A phenylalanine sits on a short helix of YtfJ, an uncharacterized Escherichia coli protein, with a methionine beside it and a glycine-containing loop just before it. This patch is the target of a 63-residue, three-helix minibinder.

Target sequence: HQFETGQRVPPIGITDRGELVLDKDQFSYKTWNSAQLVGKVRVLQHIAGRTSAKEKNATLIEAIKSAKLPHDRYQTTTIVNTDDAIPGSGMFVRSSLESNKKLYPWSQFIVDSNGVALGAWQLDEESSAVVVLDKDGRVQWAKDGALTPEEVQQVMDLLQKLLK

Starting binder: GYTDDDIKDVAKMGGLDKYVDDPEAMKEFIEKFEEEIKNEETSEKEKKANTEMIEEIKKRYLN

Backbone model:
């Protein structure tokens, strides 16, 4: 991966499809760029649009949900690479994302249909990458792949430190 | 071609992976792909992929 501690992520823009927005029960997409990763402590996740990729770091995501982190200072951002989805699964990926946005409207979901983030950040296909960002959008921790239980604990400890 | 793991991966998104031995559940799974094929916004490439998925589900899970 191309994440360097103390730096912002390599800059990207995603227009196809962009950020999934829910407004008064209406879904739409708007252009998104990585300059928007400031203002809150953040776990940035990049996943292939596959169940197997999503499951690779489900333990971390459940730990974050259980920690009930403050929405005014913390956000999970998920980029789903639908170029790396199983062909023909697009309706299922969209339905899953829309359901998650309804259930967790404070989370940010971005749909990348062209593998822009995968290419720019040199990430593994069919996988899940995790990046911890401080409120200035600077990398504090990064891994391309499934976190061990010890790494999940390291990330959770780091999030608590950054939120103090 | 699709593997069994590919089909089960997609079925998990729809909550159907535990019902692959249930013909009625697999018919409902197929109906989702048929709806996508009818959608005017679906590209010809995606319509072809949805058609191929239907054929593989029928072959593997509906005799």
């Amino acid at each position: 991966h191309q994440f360097e501690t103390g730096q912002r992520v390599p800059p990207i823009g995603i227009t196809d499809r962009g950020e999934l927005v829910l407004d008064k029960d209406q879904f739409s997409y708007k252009t998104w760029n990585s300059a928007q990763l400031v203002g809150k402590v953040r776990v940035l996740q990049h996943i292939a649009g596959r169940t197997s990729a999503k499951e690779k770091n489900a333990t971390l995501i459940e730990a974050i949900k259980s920690a009930k982190l403050p929405h005014d200072r913390y956000q999970t951002t998920t980029i789903v690479n639908t170029d790396d989805a199983i062909p023909g699964s697009g309706m299922f990926v969209r339905s899953s994302l829309e359901s998650n946005k309804k259930l967790y409207p404070w989370s940010q979901f971005i749909v990348d249909s062209n593998g822009v983030a995968l290419g720019a950040w040199q990430l593994d296909e069919e996988s899940s990458a995790v990046v911890v960002l401080d409120k200035d959008g600077r990398v504090q921790w990064a891994k391309d792949g499934a976190l061990t239980p010890e790494e999940v604990q390291q990330v959770m400890d780091l999030l608590q430190k950054l939120l103090k | 071609g699709y593997t069994d793991d590919d089909i089960k991966d997609v079925a998990k998104m729809g909550g159907l992976d535990k019902y692959v031995d249930d013909p009625e559940a697999m018919k409902e799974f197929i109906e989702k792909f048929e709806e996508e094929i009818k959608n005017e916004e679906t590209s010809e490439k995606e319509k072809k992929a949805n058609t191929e998925m239907i054929e593989e589900i029928k072959k593997r899970y509906l005799n």

Every structure and outcome here reflects a computed picture of the interface, with nothing measured in a lab. Each candidate is made from the parent, the best design so far. Edits and "positions" always refer to the binder, while names such as F92 refer to the target unless marked as the binder's.

What comes of combining D to W at position 6, D to H at position 9 and K to R at position 32? Both aspartates touch I86, the second also hydrogen bonds to T51 and S52, and the lysine lies against M91 and F92.

Result: Predicted affinity is far lower, and the binder has no reliable placement. Losing the aspartate's hydrogen bonds may contribute, but the edits cannot be separated.

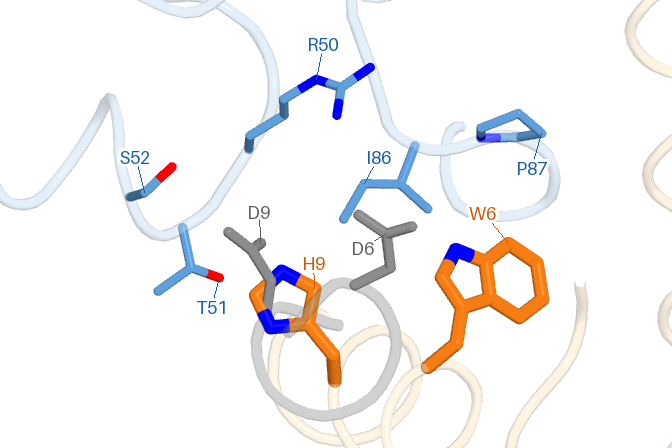
D to H at position 9 and D to W at position 6 near T51, S52 and I86, with old side chains gray, new ones orange and target residues blue. Here and below, any dashes link polar atoms that lie close in one sampled model; the text follows the consensus of the predictions, so the two can differ.

What about Y to I at position 2, where tyrosine touches I86 and P87 and hydrogen bonds to the P87 backbone?

Result: The edit is predicted to impair binding. Isoleucine, which has no hydroxyl, only rests against P87, and binder D9 loses some bonds to T51. The tyrosine probably steadies this end of the interface.

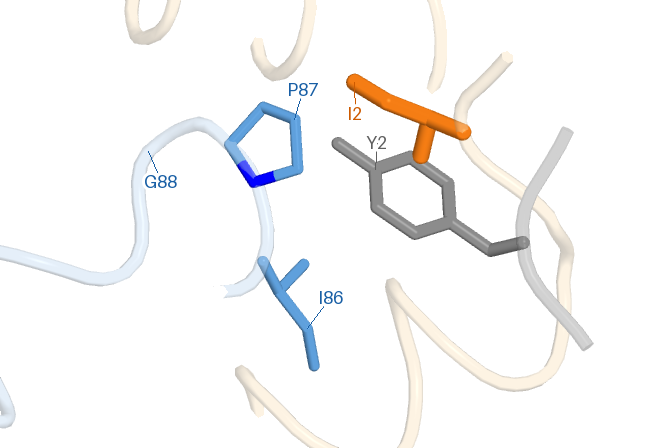
Y to I at position 2, beside I86, P87 and G88.

How does a candidate fare with K to Y at position 12, F to I at position 29 and N to Q at position 50? The lysine touches T51 and forms a salt bridge with E55, the phenylalanine meets F92, and the asparagine meets G88.

Result: Predicted affinity is much lower. Glutamine bonds to the G88 backbone, but the salt bridge is gone, isoleucine scarcely reaches F92, and binder D9 loses hydrogen bonds. Any of these losses could matter.

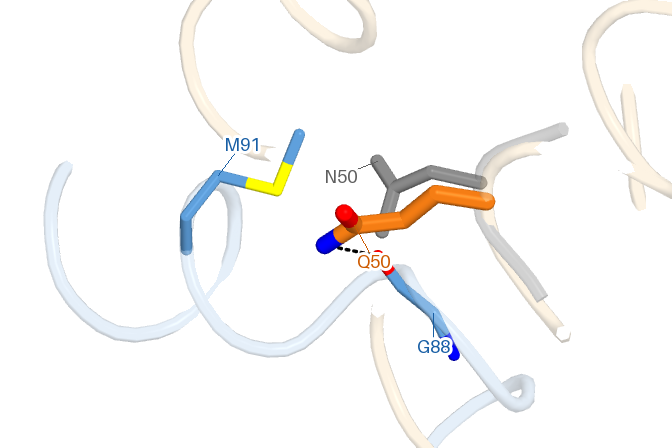
N to Q at position 50, with G88 and M91.

What follows from G to L at position 14, where glycine only grazes F92?

Result: Predicted affinity is about the same, and the parent stays. Leucine settles against F92 as binder M13 leaves it, perhaps an even trade.

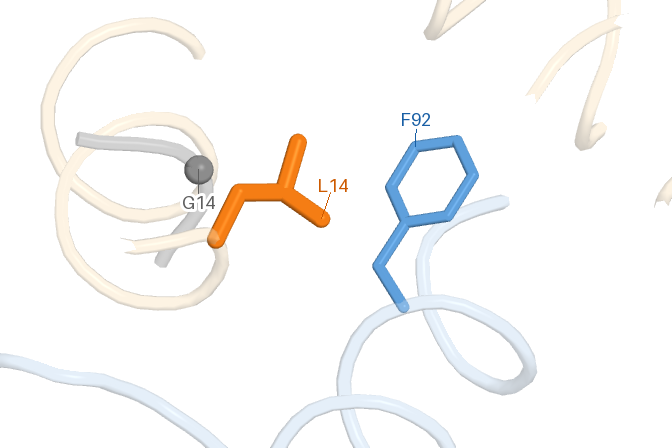
G to L at position 14, next to F92.

What does D to I at position 6 do alone, given that the aspartate rests against I86?

Result: It is predicted to impair binding severely. No dependable bound arrangement emerges, so contacts cannot explain the loss.

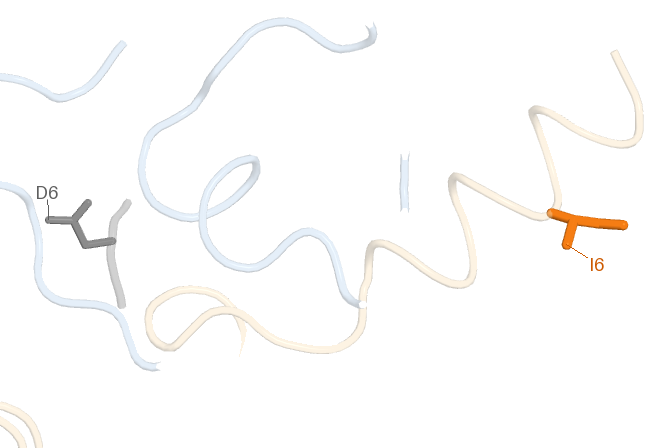
D to I at position 6, with the old binder laid onto the new pose.

What about D to E at position 9, M to F at position 13 and N to D at position 39? The aspartate bonds to T51 and S52, the methionine touches R50, F92 and V93, and the asparagine has no lasting contact.

Result: This candidate's predicted affinity is lower. Phenylalanine reaches G49, K54 and S96 but leaves F92. Glutamate holds the T51 backbone yet loses S52, suggesting that its extra length misplaces the carboxylate, though no edit is isolated.

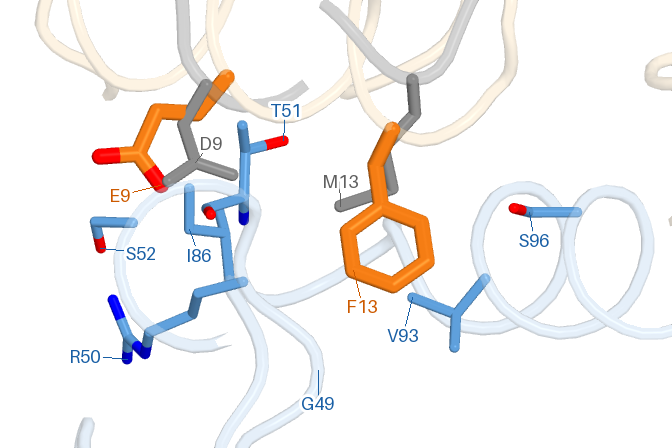
M to F at position 13 and D to E at position 9, among R50, T51, S52 and V93.

How does N to H at position 50, next to G88, compare?

Result: Predicted binding is essentially unchanged, and the edit is not kept. Histidine adds a hydrogen bond to the M91 backbone, possibly offset by binder E36 approaching the like-charged E98.

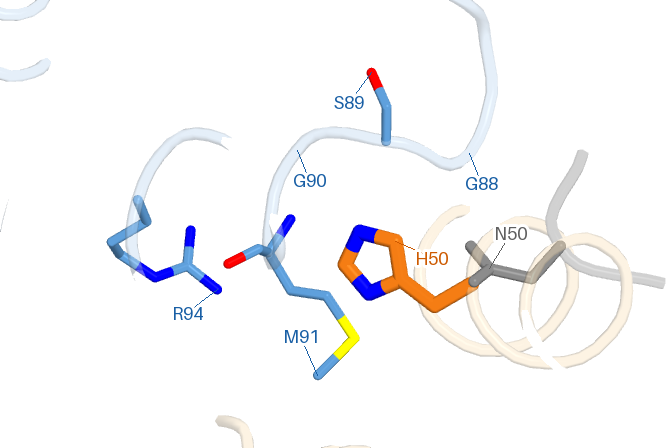
N to H at position 50, near G88, G90 and M91.

What happens with D to Q at position 6, replacing the aspartate on I86?

Result: Predicted affinity is higher, and this candidate becomes the parent. Glutamine still touches I86, and binder I54 now meets F92. A neutral but polar side chain may sit more easily beside hydrophobic I86 than a charge does, while remaining comfortable in water.

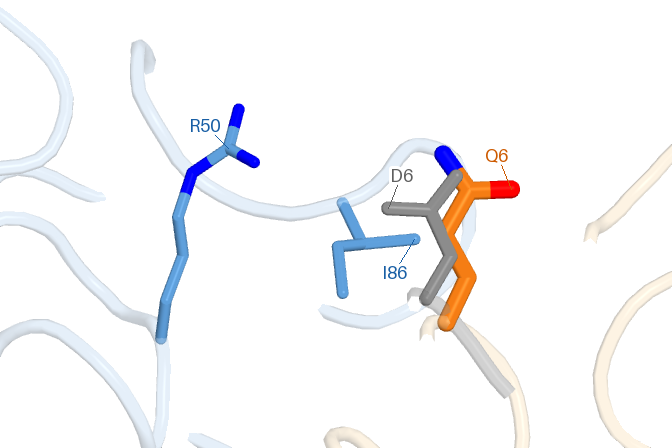
D to Q at position 6, with R50 and I86.

What of M to Y at position 13? In this parent, methionine touches R50, F92, V93 and S96, and its backbone bonds to T51.

Result: Predicted affinity holds level, so methionine stays. Tyrosine gains G49 and K54, but both it and binder M53 are off F92, so gains and losses may cancel.

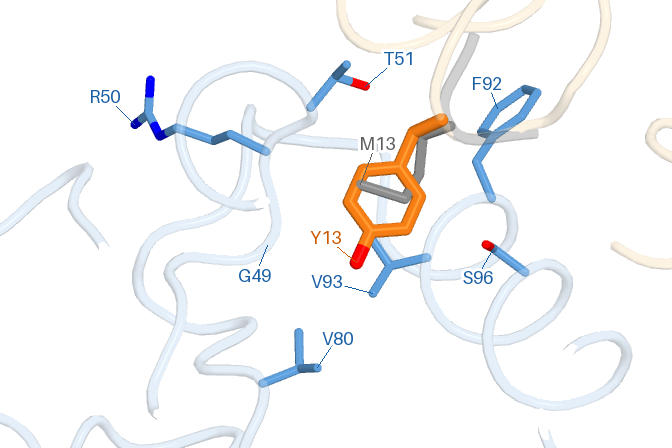
M to Y at position 13, among G49, R50, F92 and V93.

How does Q to L at position 6 turn out, where glutamine lies against I86?

Result: Predicted affinity is far lower, and the binder cannot be placed with confidence. Together with the isoleucine candidate, this suggests the position needs polarity despite its hydrophobic neighbour.

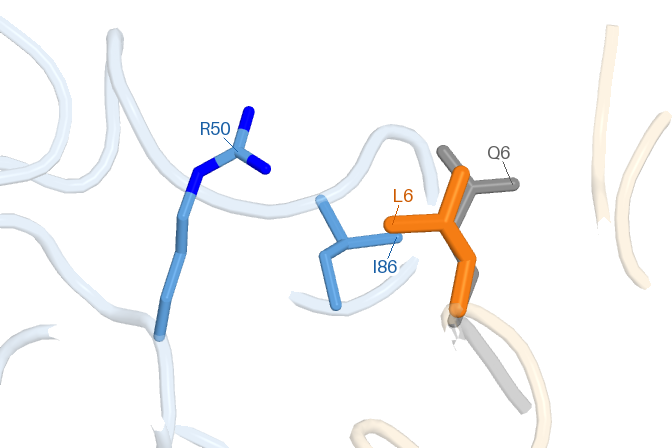
Q to L at position 6, beside R50 and I86.

What does E to L at position 36 do, where glutamate hardly reaches M91?

Result: It is predicted to improve binding slightly and is carried forward. Leucine and binder E40 both now contact M91, whose nonpolar side chain plausibly prefers leucine to a carboxylate.

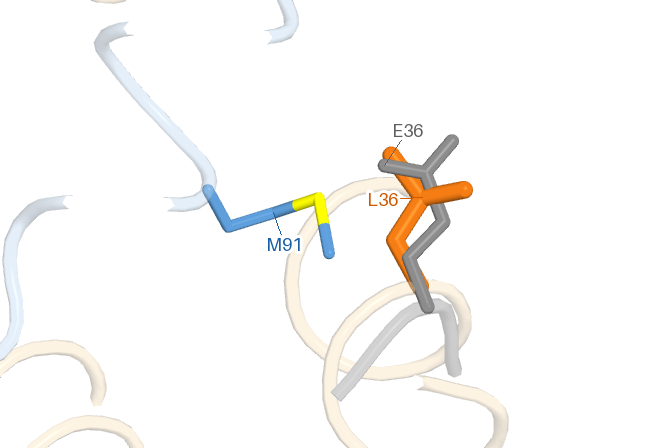
E to L at position 36, next to M91.

What comes of M to L at position 13, F to Y at position 33 and E to M at position 40? The methionine touches R50, F92, V93 and S96, the phenylalanine meets M91, F92 and S95, and the glutamate touches M91 and pairs with R94.

Result: Together they are predicted to improve binding, and all three enter the parent. Leucine keeps F92, V93 and S96, tyrosine adds a hydrogen bond to S95, and methionine covers M91 without the salt bridge. Binder I37 gains F92, and binder N50 bonds to the G90 and M91 backbone. The fit around this helix seems closer, but no single edit can be credited.

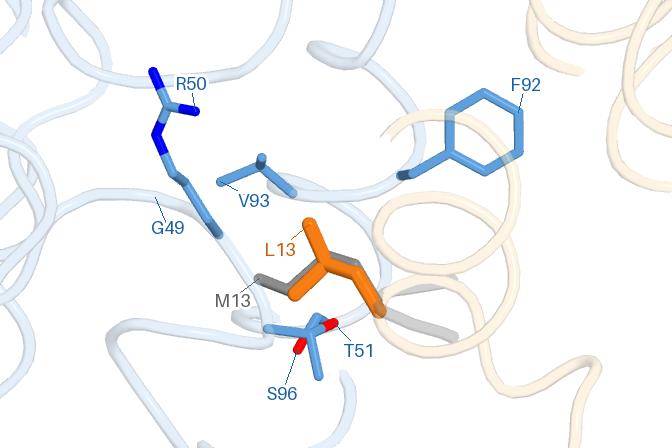
M to L at position 13, among T51, F92, V93 and S96.

What about I to N at position 37, where isoleucine lies against M91 and F92?

Result: Predicted affinity is much lower, with no trustworthy pose. A polar amide is probably a poor partner for these two hydrophobic side chains.

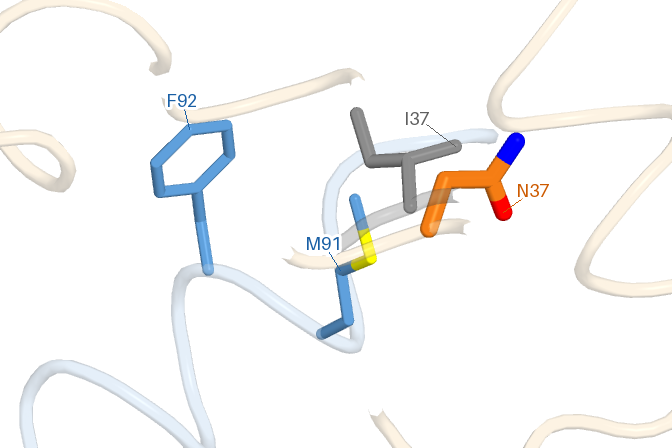
I to N at position 37, with M91 and F92.

How does L to I at position 13 compare? Leucine touches F92, V93 and S96, and its backbone bonds to T51.

Result: The swap is predicted to impair binding. Isoleucine picks up R50 but loses S96 and the backbone bond, and binder D9 loses a bond to S52. Branching close to the backbone may disturb how this helix sits.

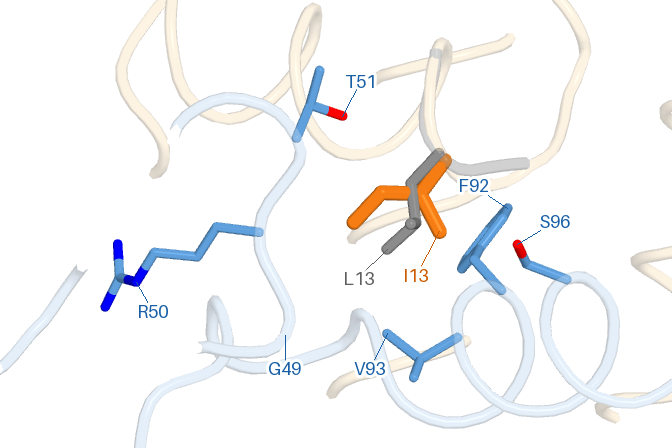
L to I at position 13, near R50, T51, F92 and S96.

What follows from Y to L at position 33, N to Y at position 50 and M to I at position 53? The tyrosine touches M91 and F92 and bonds to S95, the asparagine bonds to the G90 and M91 backbone, and the methionine touches G88 and F92.

Result: Predicted affinity falls sharply. Isoleucine retains G88 and F92, but leucine has no stable contact and the new tyrosine merely leans on M91. The lost hydrogen bonds and packing probably share the blame.

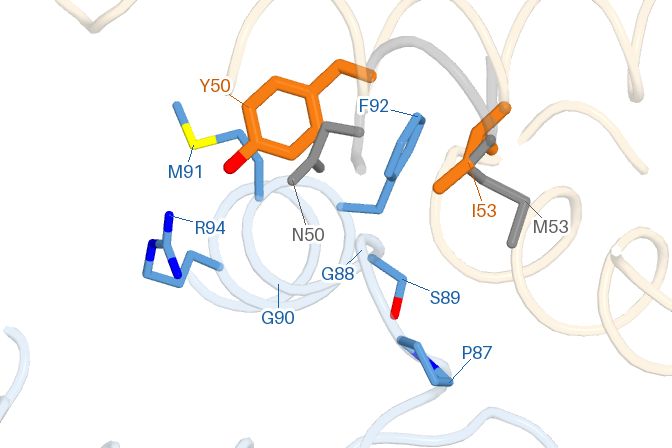
N to Y at position 50 and M to I at position 53, around G88, M91 and F92.

What does E to L at position 46 do, where glutamate just brushes G90?

Result: Predicted affinity is lower. Leucine finds no steady partner and binder I37 slips off F92, but the local contacts offer little explanation.

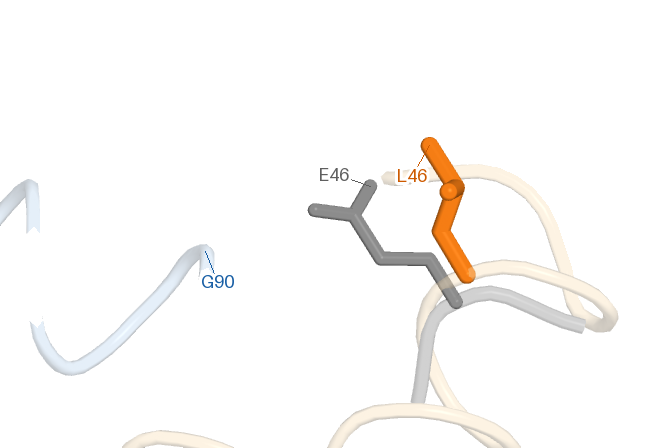
E to L at position 46, near G90.

How does a candidate fare with I to Y at position 37, M to A at position 40 and N to F at position 50? The isoleucine touches M91 and F92, the methionine touches M91, and the asparagine bonds to the G90 and M91 backbone.

Result: The combination is predicted to impair binding greatly. Tyrosine keeps only M91, which alanine scarcely reaches, and phenylalanine meets F92 without the backbone bonds. Binder L13 also leaves F92, so several losses may add up.

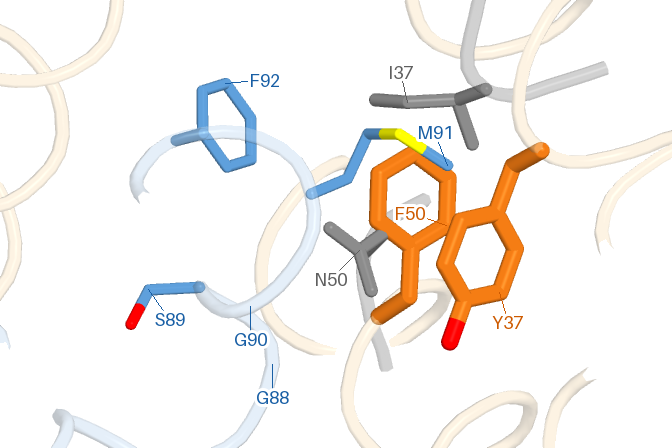
N to F at position 50 and I to Y at position 37, with G90, M91 and F92.

What of Y to M at position 33, where tyrosine touches M91, F92 and S95 and hydrogen bonds to the last?

Result: Predicted affinity is lower. Methionine keeps the same neighbours without the bond, which suggests that the hydroxyl, the rigid ring or both contribute.

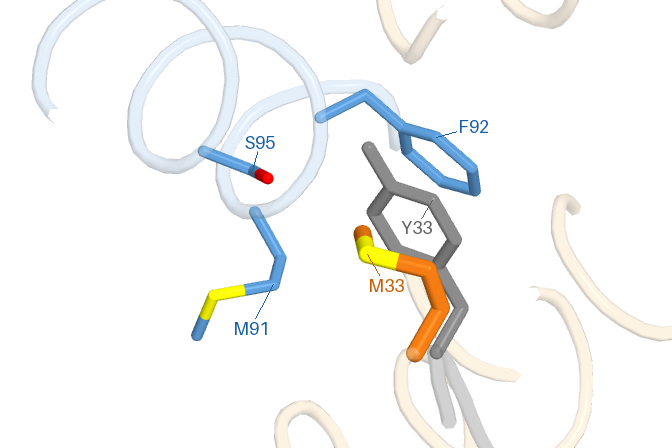
Y to M at position 33, beside M91, F92 and S95.

What happens with N to L at position 50, where asparagine touches G88 and bonds to the G90 and M91 backbone?

Result: The edit is predicted to impair binding severely. Leucine only skims G88 and M91, and binder L13 loses T51, V93 and S96. Since leucine is close to asparagine in size, the missing amide is the likely cause.

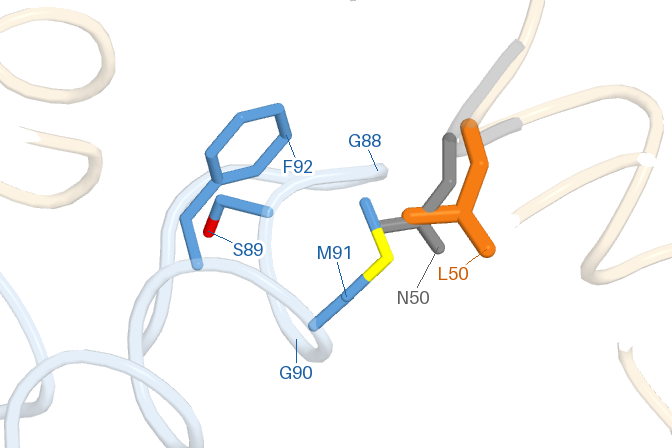
N to L at position 50, near G88, G90 and M91.

The best design overall carries D to Q at position 6, M to L at position 13, F to Y at position 33, E to L at position 36 and E to M at position 40. Its predicted affinity is far higher than the starting binder's, and its interface is modelled with confidence.

Final binder: GYTDDQIKDVAKLGGLDKYVDDPEAMKEFIEKYEELIKNMETSEKEKKANTEMIEEIKKRYLN

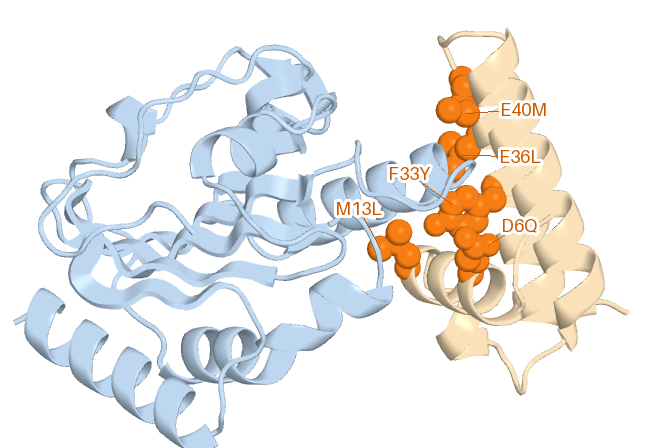
The final complex, with the target pale blue, the binder pale orange and side chains that differ from the start as orange spheres.

What does this target want from a binder? The predictions favor hydrophobic cover over M91 and F92, supplied by binder L13, L36, I37, M40, M53, I54 and I57. Around that patch they favor well-placed polar groups: binder Y2 at the P87 backbone, binder D9 at T51 and S52, binder Y33 at S95, and binder N50 at the G90 and M91 backbone. Binder V10 adds packing and binder K12 pairs with E55, though neither is tested alone. Beside I86, glutamine is the best residue tried at position 6.

The predictions disfavor hydrophobic side chains at positions 6 and 50, isoleucine at positions 2 and 13, methionine at position 33, asparagine at position 37 and leucine at position 46. An aromatic ring at position 13 reaches more of the target without a predicted gain, so fit appears to matter more than added contact.